Editing a minibinder against a bacterial Cu-Zn superoxide dismutase

The target is a bacterial Cu-Zn superoxide dismutase: MQSSASTKAVAVLHATRGNSASGVVWFESIQGGTRVIAHISGLSPGKHGFHIHEYGDCTADDATSAGGHFNPTNMPHSMPSSDKRHVGDLGNVEADAQGNAHLDYVDPMLSFTGSLSIIGRGVIVHEKEDDLKTQPTGDAGGRLACGVIGVAK

The starting binder has 86 residues: DEFLDENGEVKPEFVSDLAWSALTFFGDKKKRGELSPEETAEFNAFFRRVMADPAGVPDNPEVRAYVRAALADPEFRAYVLKVARQ

In silico complex, binder last:
């Protein structure tokens, strides 16, 4: 039983029906937190809400099957730097003029173990910018792509 | 009913999301002057209870009662469904 010691996870994002976004998101457990690296393409230029959702269930055409933001601590929606946020509150990714977004930061709240574990949860990039305050979604609009967080080698 | 169990209680898995949605929905109505004085007092008490102990919301009977009553409002139900798609 060696899977409990994993330090890496990955979600491959696939477009929801009628949309073009795709990408990959890596999570790596490191000293000080979890490093999040996202590479996403097919986005309109500008900021797009970017969140971990409760269920790793991308089966609905619009990804509504993934449920709401992963929020096991029942906190308000907020910016990633807040101590009081959804565990899944990863803020925004920003797409350049070619529709490509890259994010690389260390998140102190994400965990691979226990009731707060992100393993098996969903990752979704949204249509609009997350305003980082409107409850409960940041008014980020529809779901452009969805993926499931799995253990990585 | 999607949100209520067979006893008419709000299902545990929805209490938190409904409470946060109610804060936004009725908070906006309050800002627009669309709540009666009684409704404003009820909202203010609800707001204070949620903010005093956000983690305790699923188990707070007064918060659950407010949310339960809010589900009688079809505009609130429409808002909740809109939010669920975001």
């Amino acid at each position: 039983m060696q899977s409990s010691a994993s330090t890496k996870a990955v979600a491959v994002l696939h477009a929801t029906r009628g949309n073009s976004a795709s990408g990959v998101v890596w999570f790596e457990s490191i000293q000080g937190g979890t490093r999040v690296i996202a590479h996403i393409s097919g986005l309109s230029p500008g900021k797009h809400g970017f969140h971990i959702h409760e269920y790793g269930d991308c089966t609905a055409d619009d990804a509504t099957s993934a449920g709401g933001h992963f929020n096991p601590t029942n906190m308000p929606h907020s910016m990633p730097s807040s101590d009081k946020r959804h565990v899944g509150d990863l803020g925004n990714v920003e797409a350049d003029a070619q529709g490509n977004a890259h994010l690389d930061y260390v998140d102190p709240m994400l965990s691979f173990t226990g009731s707060l574990s992100i393993i098996g949860r969903g990752v979704i990039v949204h249509e609009k910018e997350d305003d980082l305050k409107t409850q409960p979604t940041g008014d980020a609009g529809g779901r452009l792509a969805c993926g499931v967080i799995g253990v990585a080698k | 009913d999607e949100f209520l169990d067979e006893n008419g209680e709000v299902k545990p898995e929805f209490v938190s999301d409904l409470a946060w949605s109610a804060l936004t929905f009725f908070g906006d109505k309050k800002k627009r002057g669309e709540l009666s004085p009684e409704e404003t007092a009820e909202f203010n008490a609800f707001f204070r209870r949620v903010m005093a102990d956000p983690a305790g919301v699923p188990d707070n009977p007064e918060v659950r009662a407010y949310v339960r009553a809010a589900l009688a409002d079809p505009e609130f139900r429409a808002y909740v469904l809109k939010v669920a798609r975001q």

All structures and binding outcomes here are computed predictions, not experimental measurements.

Step 1 makes the edit W20Y in binder helix 1, where the tryptophan rests against target M75, P76 and Q135. After this edit, the binder shows a predicted gain in affinity over the starting design and becomes the incumbent, the design on which further edits are made. The tyrosine touches the same residues. Its smaller ring may fit this surface more comfortably, but the contacts alone do not explain the gain.

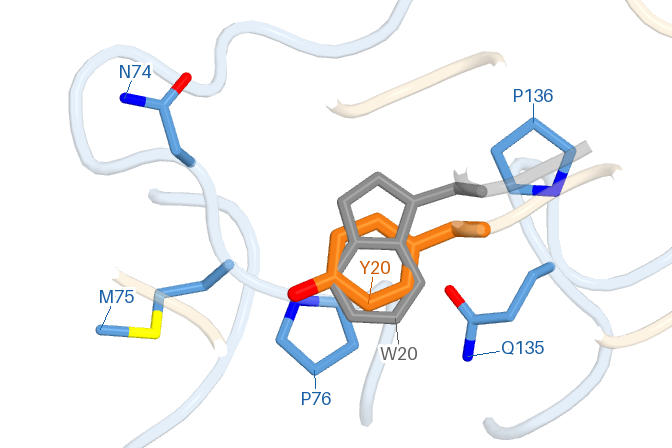
W20Y, with the old side chain in gray, the new one in orange, and target residues including M75, P76 and Q135 in blue. These views use one predicted model apiece and draw its polar contacts as dashes; only those that persist from model to model count as bonds in the text.

Step 2 combines A55G in helix 3, A84Q in helix 5 and Q86N at the binder's C-terminus. A55 grazes target T73, N74 and M75, and A84 grazes target T64 and R143. Q86 hydrogen-bonds to target T137, lies against G141 and bonds through its backbone to R143. As a result of these edits, predicted affinity decreases sharply, and the incumbent stays. No reliable bound arrangement emerges, so the loss cannot be traced to one contact or edit.

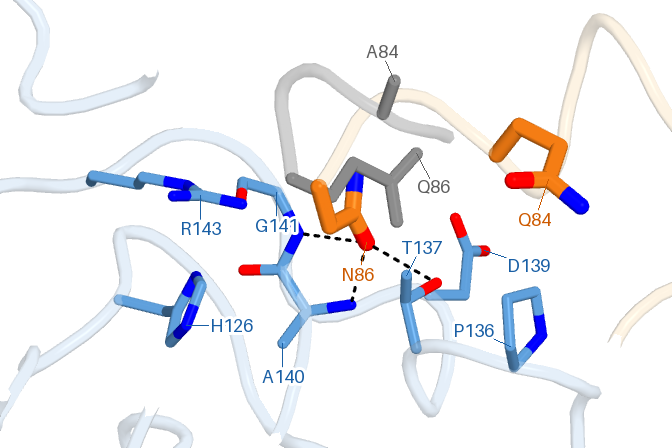
Q86N and A84Q, with target residues including T137, G141 and R143.

Step 3 is R85N in helix 5, where the arginine forms a salt bridge with target D62 and leans on T64. The mutant's modelled binding is greatly diminished, and R85 is kept. The variant cannot be placed on the target with confidence. A short, neutral amide probably lacks the reach and charge to pair with the target's aspartate.

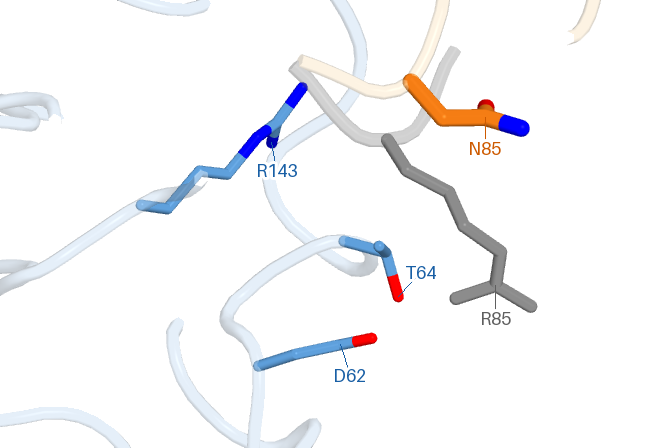
R85N, with target D62, T64 and R143.

Step 4 brings together E13R and T24D in helix 1 and V83K in helix 5. E13 has no lasting target contact, T24 hydrogen-bonds to the backbone of target Q135, and V83 rests on target P136. In terms of predicted binding, the variant is superior to the incumbent, and all three edits carry forward.

R13 now forms a salt bridge with target E54 and a hydrogen bond with Y55. D24 keeps the backbone bond and also packs against target Q135, while K83 retains target P136 and adds a salt bridge to D139. Elsewhere, binder D17 and Q86 gain packing, though S16 and Y79 lose hydrogen bonds. Placing positive charges opposite target carboxylates plausibly helps, but this step does not separate the edits.

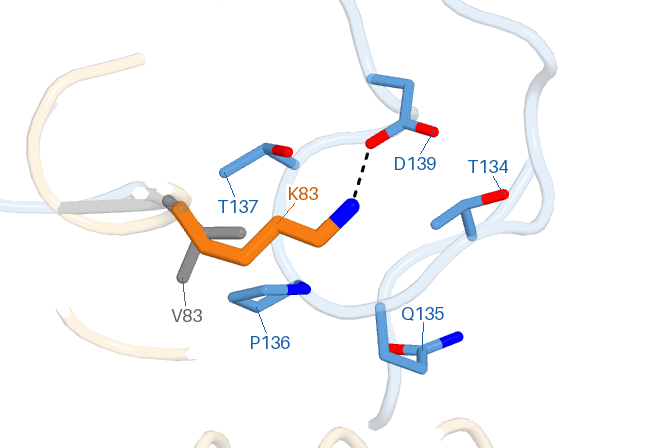
V83K, with target residues including P136, T137 and D139.

Step 5 tries D17Y, A84I and Q86H. D17, in helix 1, hydrogen-bonds to target N71 and H86 and touches P136. A84 brushes target R143, and Q86 engages target T137, D139, A140, G141 and R143. The computed reading is a probable large loss in affinity, so the edits are dropped. No dependable complex is predicted. The bulkier side chains may crowd these sites, but their separate effects are unknown.

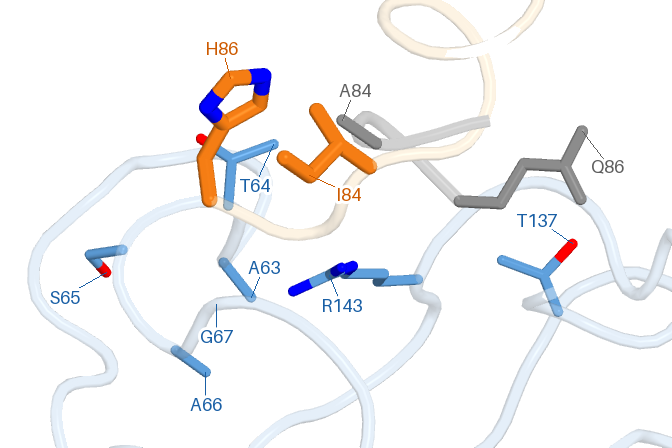
Q86H and A84I laid onto the earlier design's pose, with target residues including T64, T137 and R143.

Step 6 makes S16T in helix 1, with Y79L and R85D in helix 5. S16 lies against target N74 and bonds to its backbone. In this incumbent, Y79 only skims target Q135, and R85 only skims target T64 and R143. The combination is predicted to weaken affinity greatly and is not kept.

T16 still touches target N74 but lacks the bond, and L79 has no stable contact. D85 rests on target T64 and bonds through its backbone to R143, while binder Q86 trades some contacts. An acid near target D62 may be repelled, although the other edits could matter as much.

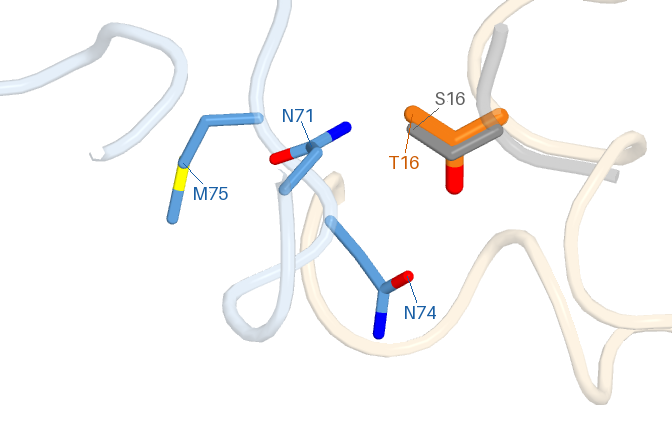
S16T, with target N71, N74 and M75.

Step 7 pairs D17L with Q86L. D17 bonds to target N71 and H86, and Q86 to target T137, A140 and R143. After these edits, the binder shows a large predicted loss in affinity relative to the incumbent, which stands. Its position on the target becomes uncertain. Leucine side chains cannot hydrogen-bond, so polar partners at either site may go unsatisfied.

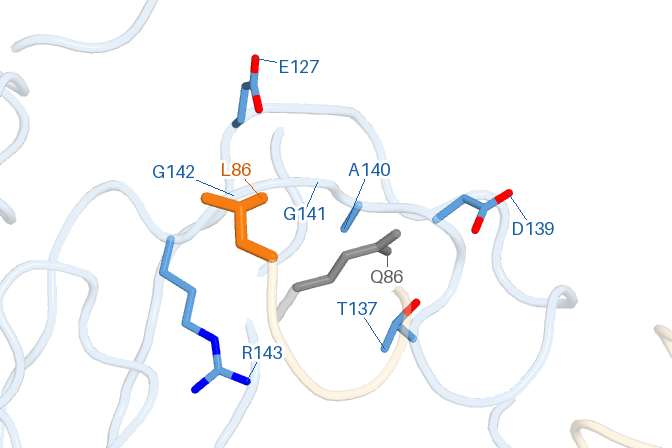
Q86L laid onto the earlier design's pose, with target residues including T137, D139, A140 and R143.

Step 8 combines Y20L and A55Y. Y20 lies against target P76 and Q135, while A55 lightly contacts target T73, N74 and M75. As a result, computed affinity falls steeply, and neither edit is retained. There is no trustworthy bound structure to inspect. Removing a ring at binder position 20 and crowding position 55 are both possible causes.

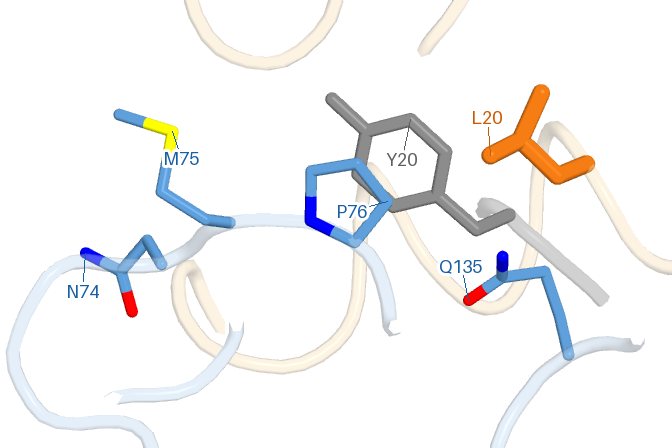
Y20L, with target N74, M75, P76 and Q135.

Step 9 is the reversion K83V, at the lysine that touches target P136 and pairs with D139. In this mutant, predicted binding is much diminished, so the lysine stays. Valine packs against target P136 and T137 but forms no salt bridge, and binder Q86 loses its packing on target D139. This isolates one edit from step 4 and suggests that reaching the target's aspartate is worth more than nonpolar packing alone.

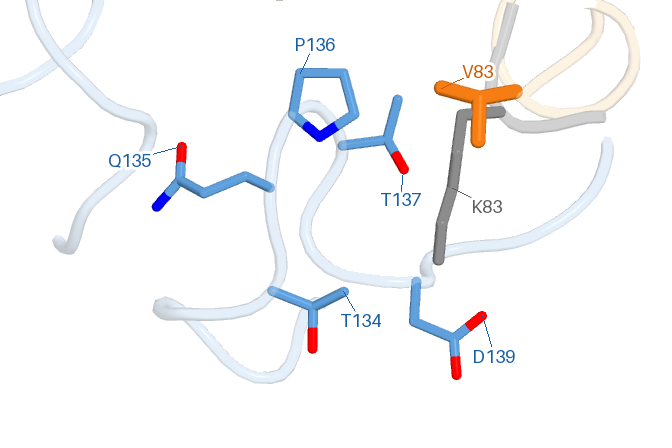
K83V, with target residues including P136, T137 and D139.

Step 10 makes A55G and K83H. A55 sits at the fringe of target T73, N74 and M75, and K83 contacts target P136 and D139. For binding the target, the pair is predicted to be superior to the incumbent, and both edits carry forward.

G55 remains peripheral. H83 gives up the salt bridge but packs across target P136, T137 and D139 and hydrogen-bonds to T137. Binder P54 now touches target M75, binder Y79 regains its bond to the backbone of target Q135, and binder Q86 adds a bond to target D139. A polar ring that both packs and bonds seems to suit this loop, though the glycine may share the credit.

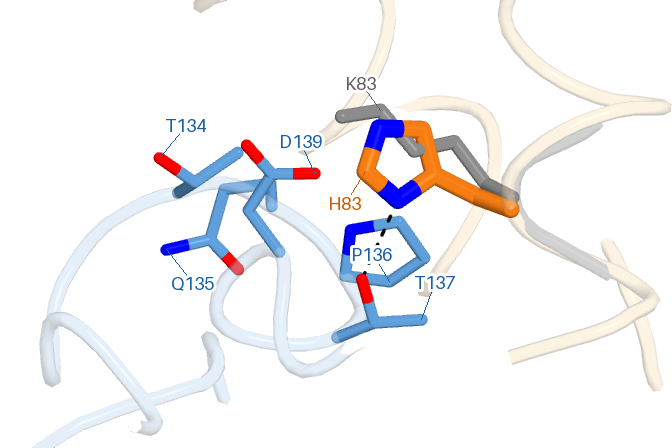
K83H, with target residues including P136, T137 and D139.

Step 11 is D17M, at the aspartate that bonds to target N71 and H86 and touches P136. The prediction reads as a loss in affinity, and D17 is retained. Methionine keeps the proline contact but makes neither hydrogen bond. Binder H83 also loses packing on target T137, and binder R85 loses the salt bridge it makes to target D62 in the incumbent. The site appears to need a hydrogen-bond acceptor as well as bulk.

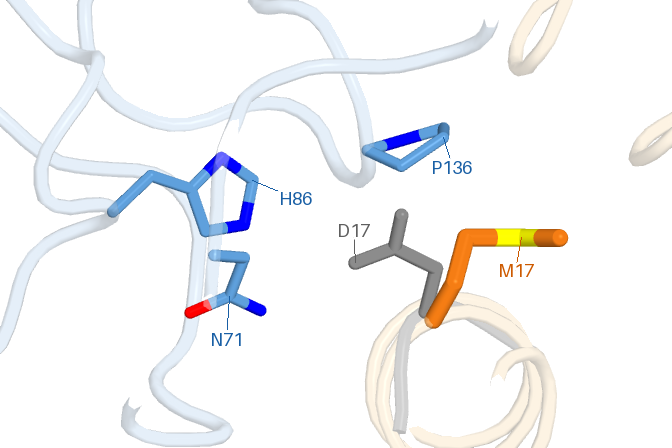
D17M, with target N71, H86 and P136.

Step 12 joins Y20F with H83L. Y20 covers target M75, P76 and Q135, and H83 spans target P136, T137 and D139. These edits weaken modelled affinity substantially and are set aside. F20 keeps the same packing partners, whereas L83 holds only target P136. Binder P54 and Y79 lose contacts, although binder S21 gains a bond to the backbone of target Q135. The reduced contact at position 83 is a likely cause, but the missing tyrosine hydroxyl cannot be excluded.

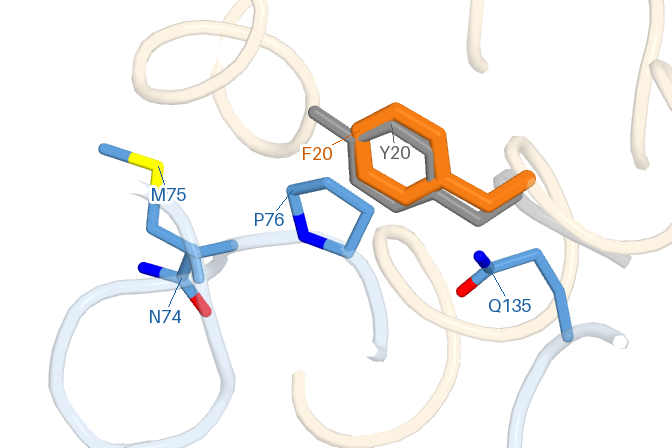
Y20F, with target N74, M75, P76 and Q135.

Step 13 tries R13K, Y20R and P54I. R13 engages target E54 and Y55, Y20 rests on target M75, P76 and Q135, and P54 in helix 3 touches target M75. After the three edits, the binder is expected to lose much of its affinity, and the incumbent remains.

K13 finds no steady partner despite keeping its charge. R20 bonds to the backbone of target N74, and the backbone of I54 bonds to target K84, but neither packs against target M75. Binder D17 and P58 also lose contacts. Both the lost salt bridge and the uncovered methionine could contribute.

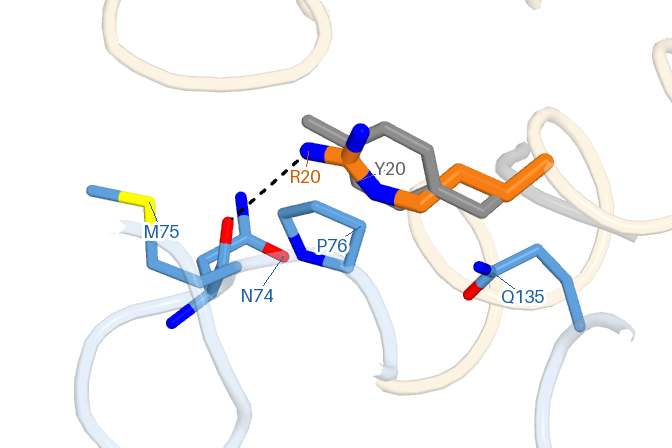
Y20R, with target N74, M75, P76 and Q135.

Step 14 combines Y20S and Y79Q. Y20 packs against target M75, P76 and Q135, and Y79 bonds to the backbone of that same glutamine. As a result of the pair, predicted affinity decreases greatly, so both tyrosines stay. S20 no longer reaches target M75, Q79 has no persistent contact, and binder D17 loses its bond to target N71. Rearranged bonds around target N74 apparently cannot make up for the missing rings.

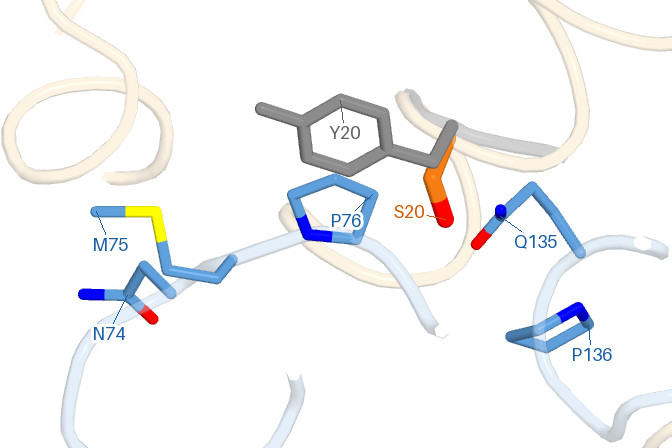
Y20S, with target residues including M75, P76 and Q135.

Step 15 is R85L, at the arginine paired with target D62. The mutant's computed binding is severely diminished, and the edit is discarded. Leucine merely brushes target R143. Binder Y20, S21 and G55 gain hydrogen bonds, while S16 and D17 lose theirs. Together with step 3, this suggests that a long, positive side chain here helps seat the whole binder.

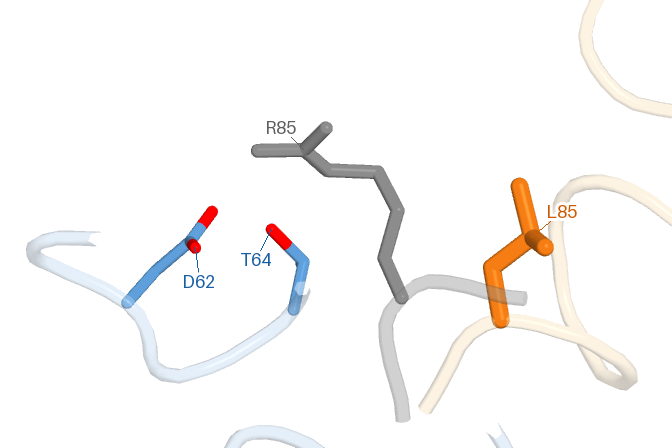
R85L, with target D62 and T64.

Step 16 makes Q86N alone. The glutamine hydrogen-bonds to target T137 and D139, to the backbones of A140 and G141, and through its own backbone to R143. In terms of predicted binding, the variant is far inferior to the incumbent, which keeps Q86. Asparagine still touches target T137 and G141, but of the hydrogen bonds only that to R143 survives. Binder P54 loses its packing and R85 its salt bridge. Being one methylene shorter probably leaves the amide out of reach of its partners.

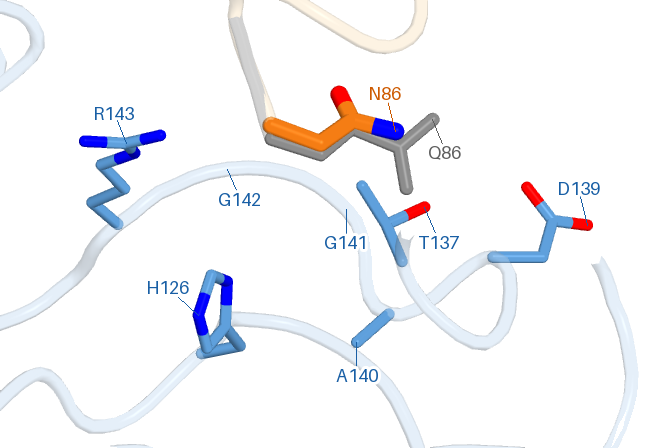
Q86N, with target residues including T137, D139, A140, G141 and R143.

Step 17 is Y79F, at the tyrosine bonded to the backbone of target Q135. The edit weakens predicted affinity and is not adopted. Phenylalanine only grazes target T134 and Q135. The hydroxyl's hydrogen bond is the likely missing piece, and new bonds from binder S21 and G55 do not appear to compensate.

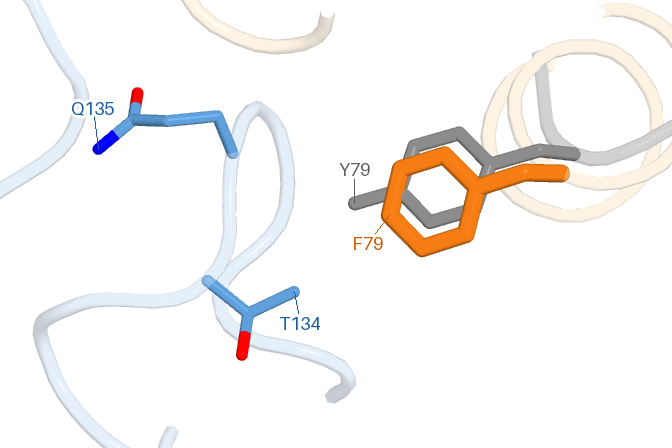
Y79F, with target T134 and Q135.

The best design overall comes from step 10 and carries E13R, W20Y, T24D, A55G and V83H relative to the start. It is predicted to bind far better than the starting design, with a confidently modelled interface.

Its sequence is: DEFLDENGEVKPRFVSDLAYSALDFFGDKKKRGELSPEETAEFNAFFRRVMADPGGVPDNPEVRAYVRAALADPEFRAYVLKHARQ

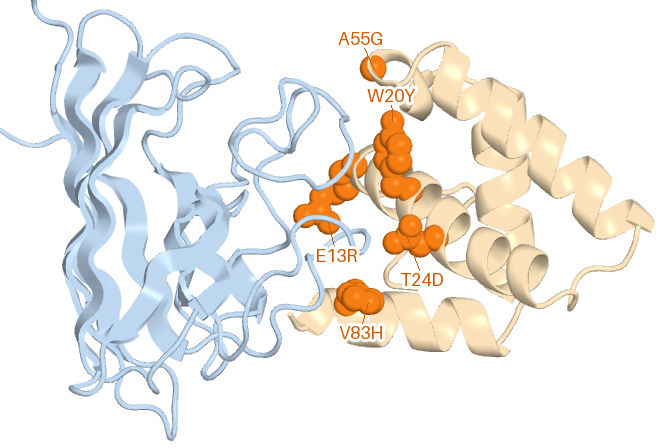
The whole final complex, with the target in pale blue, the binder in pale orange and the side chains that differ from the start as orange spheres.

This target presents mostly loops, and the predictions favor binders that meet them with well-placed polar groups. On binder helix 1, they favor arginine at 13 facing target E54 and Y55, aspartate at 17 bonding to target N71 and H86, and tyrosine at 20 covering target M75, P76 and Q135. Binder S16 and D24 bond to the target backbone, and binder P54 and P58 add packing, although none is tested alone.

Toward the binder's C-terminus, the predictions favor tyrosine at 79 for its hydroxyl and a polar residue at 83 that reaches target D139, with histidine doing best in the company of G55. Binder K82 also pairs with that aspartate. Arginine is preferred at 85, opposite target D62, and glutamine at 86, along the target loop from T137 to R143. The predictions disfavor replacing these polar groups with nonpolar ones, shortening the side chains at 85 or 86, and, on the evidence of combined edits only, giving up the aromatic ring at 20.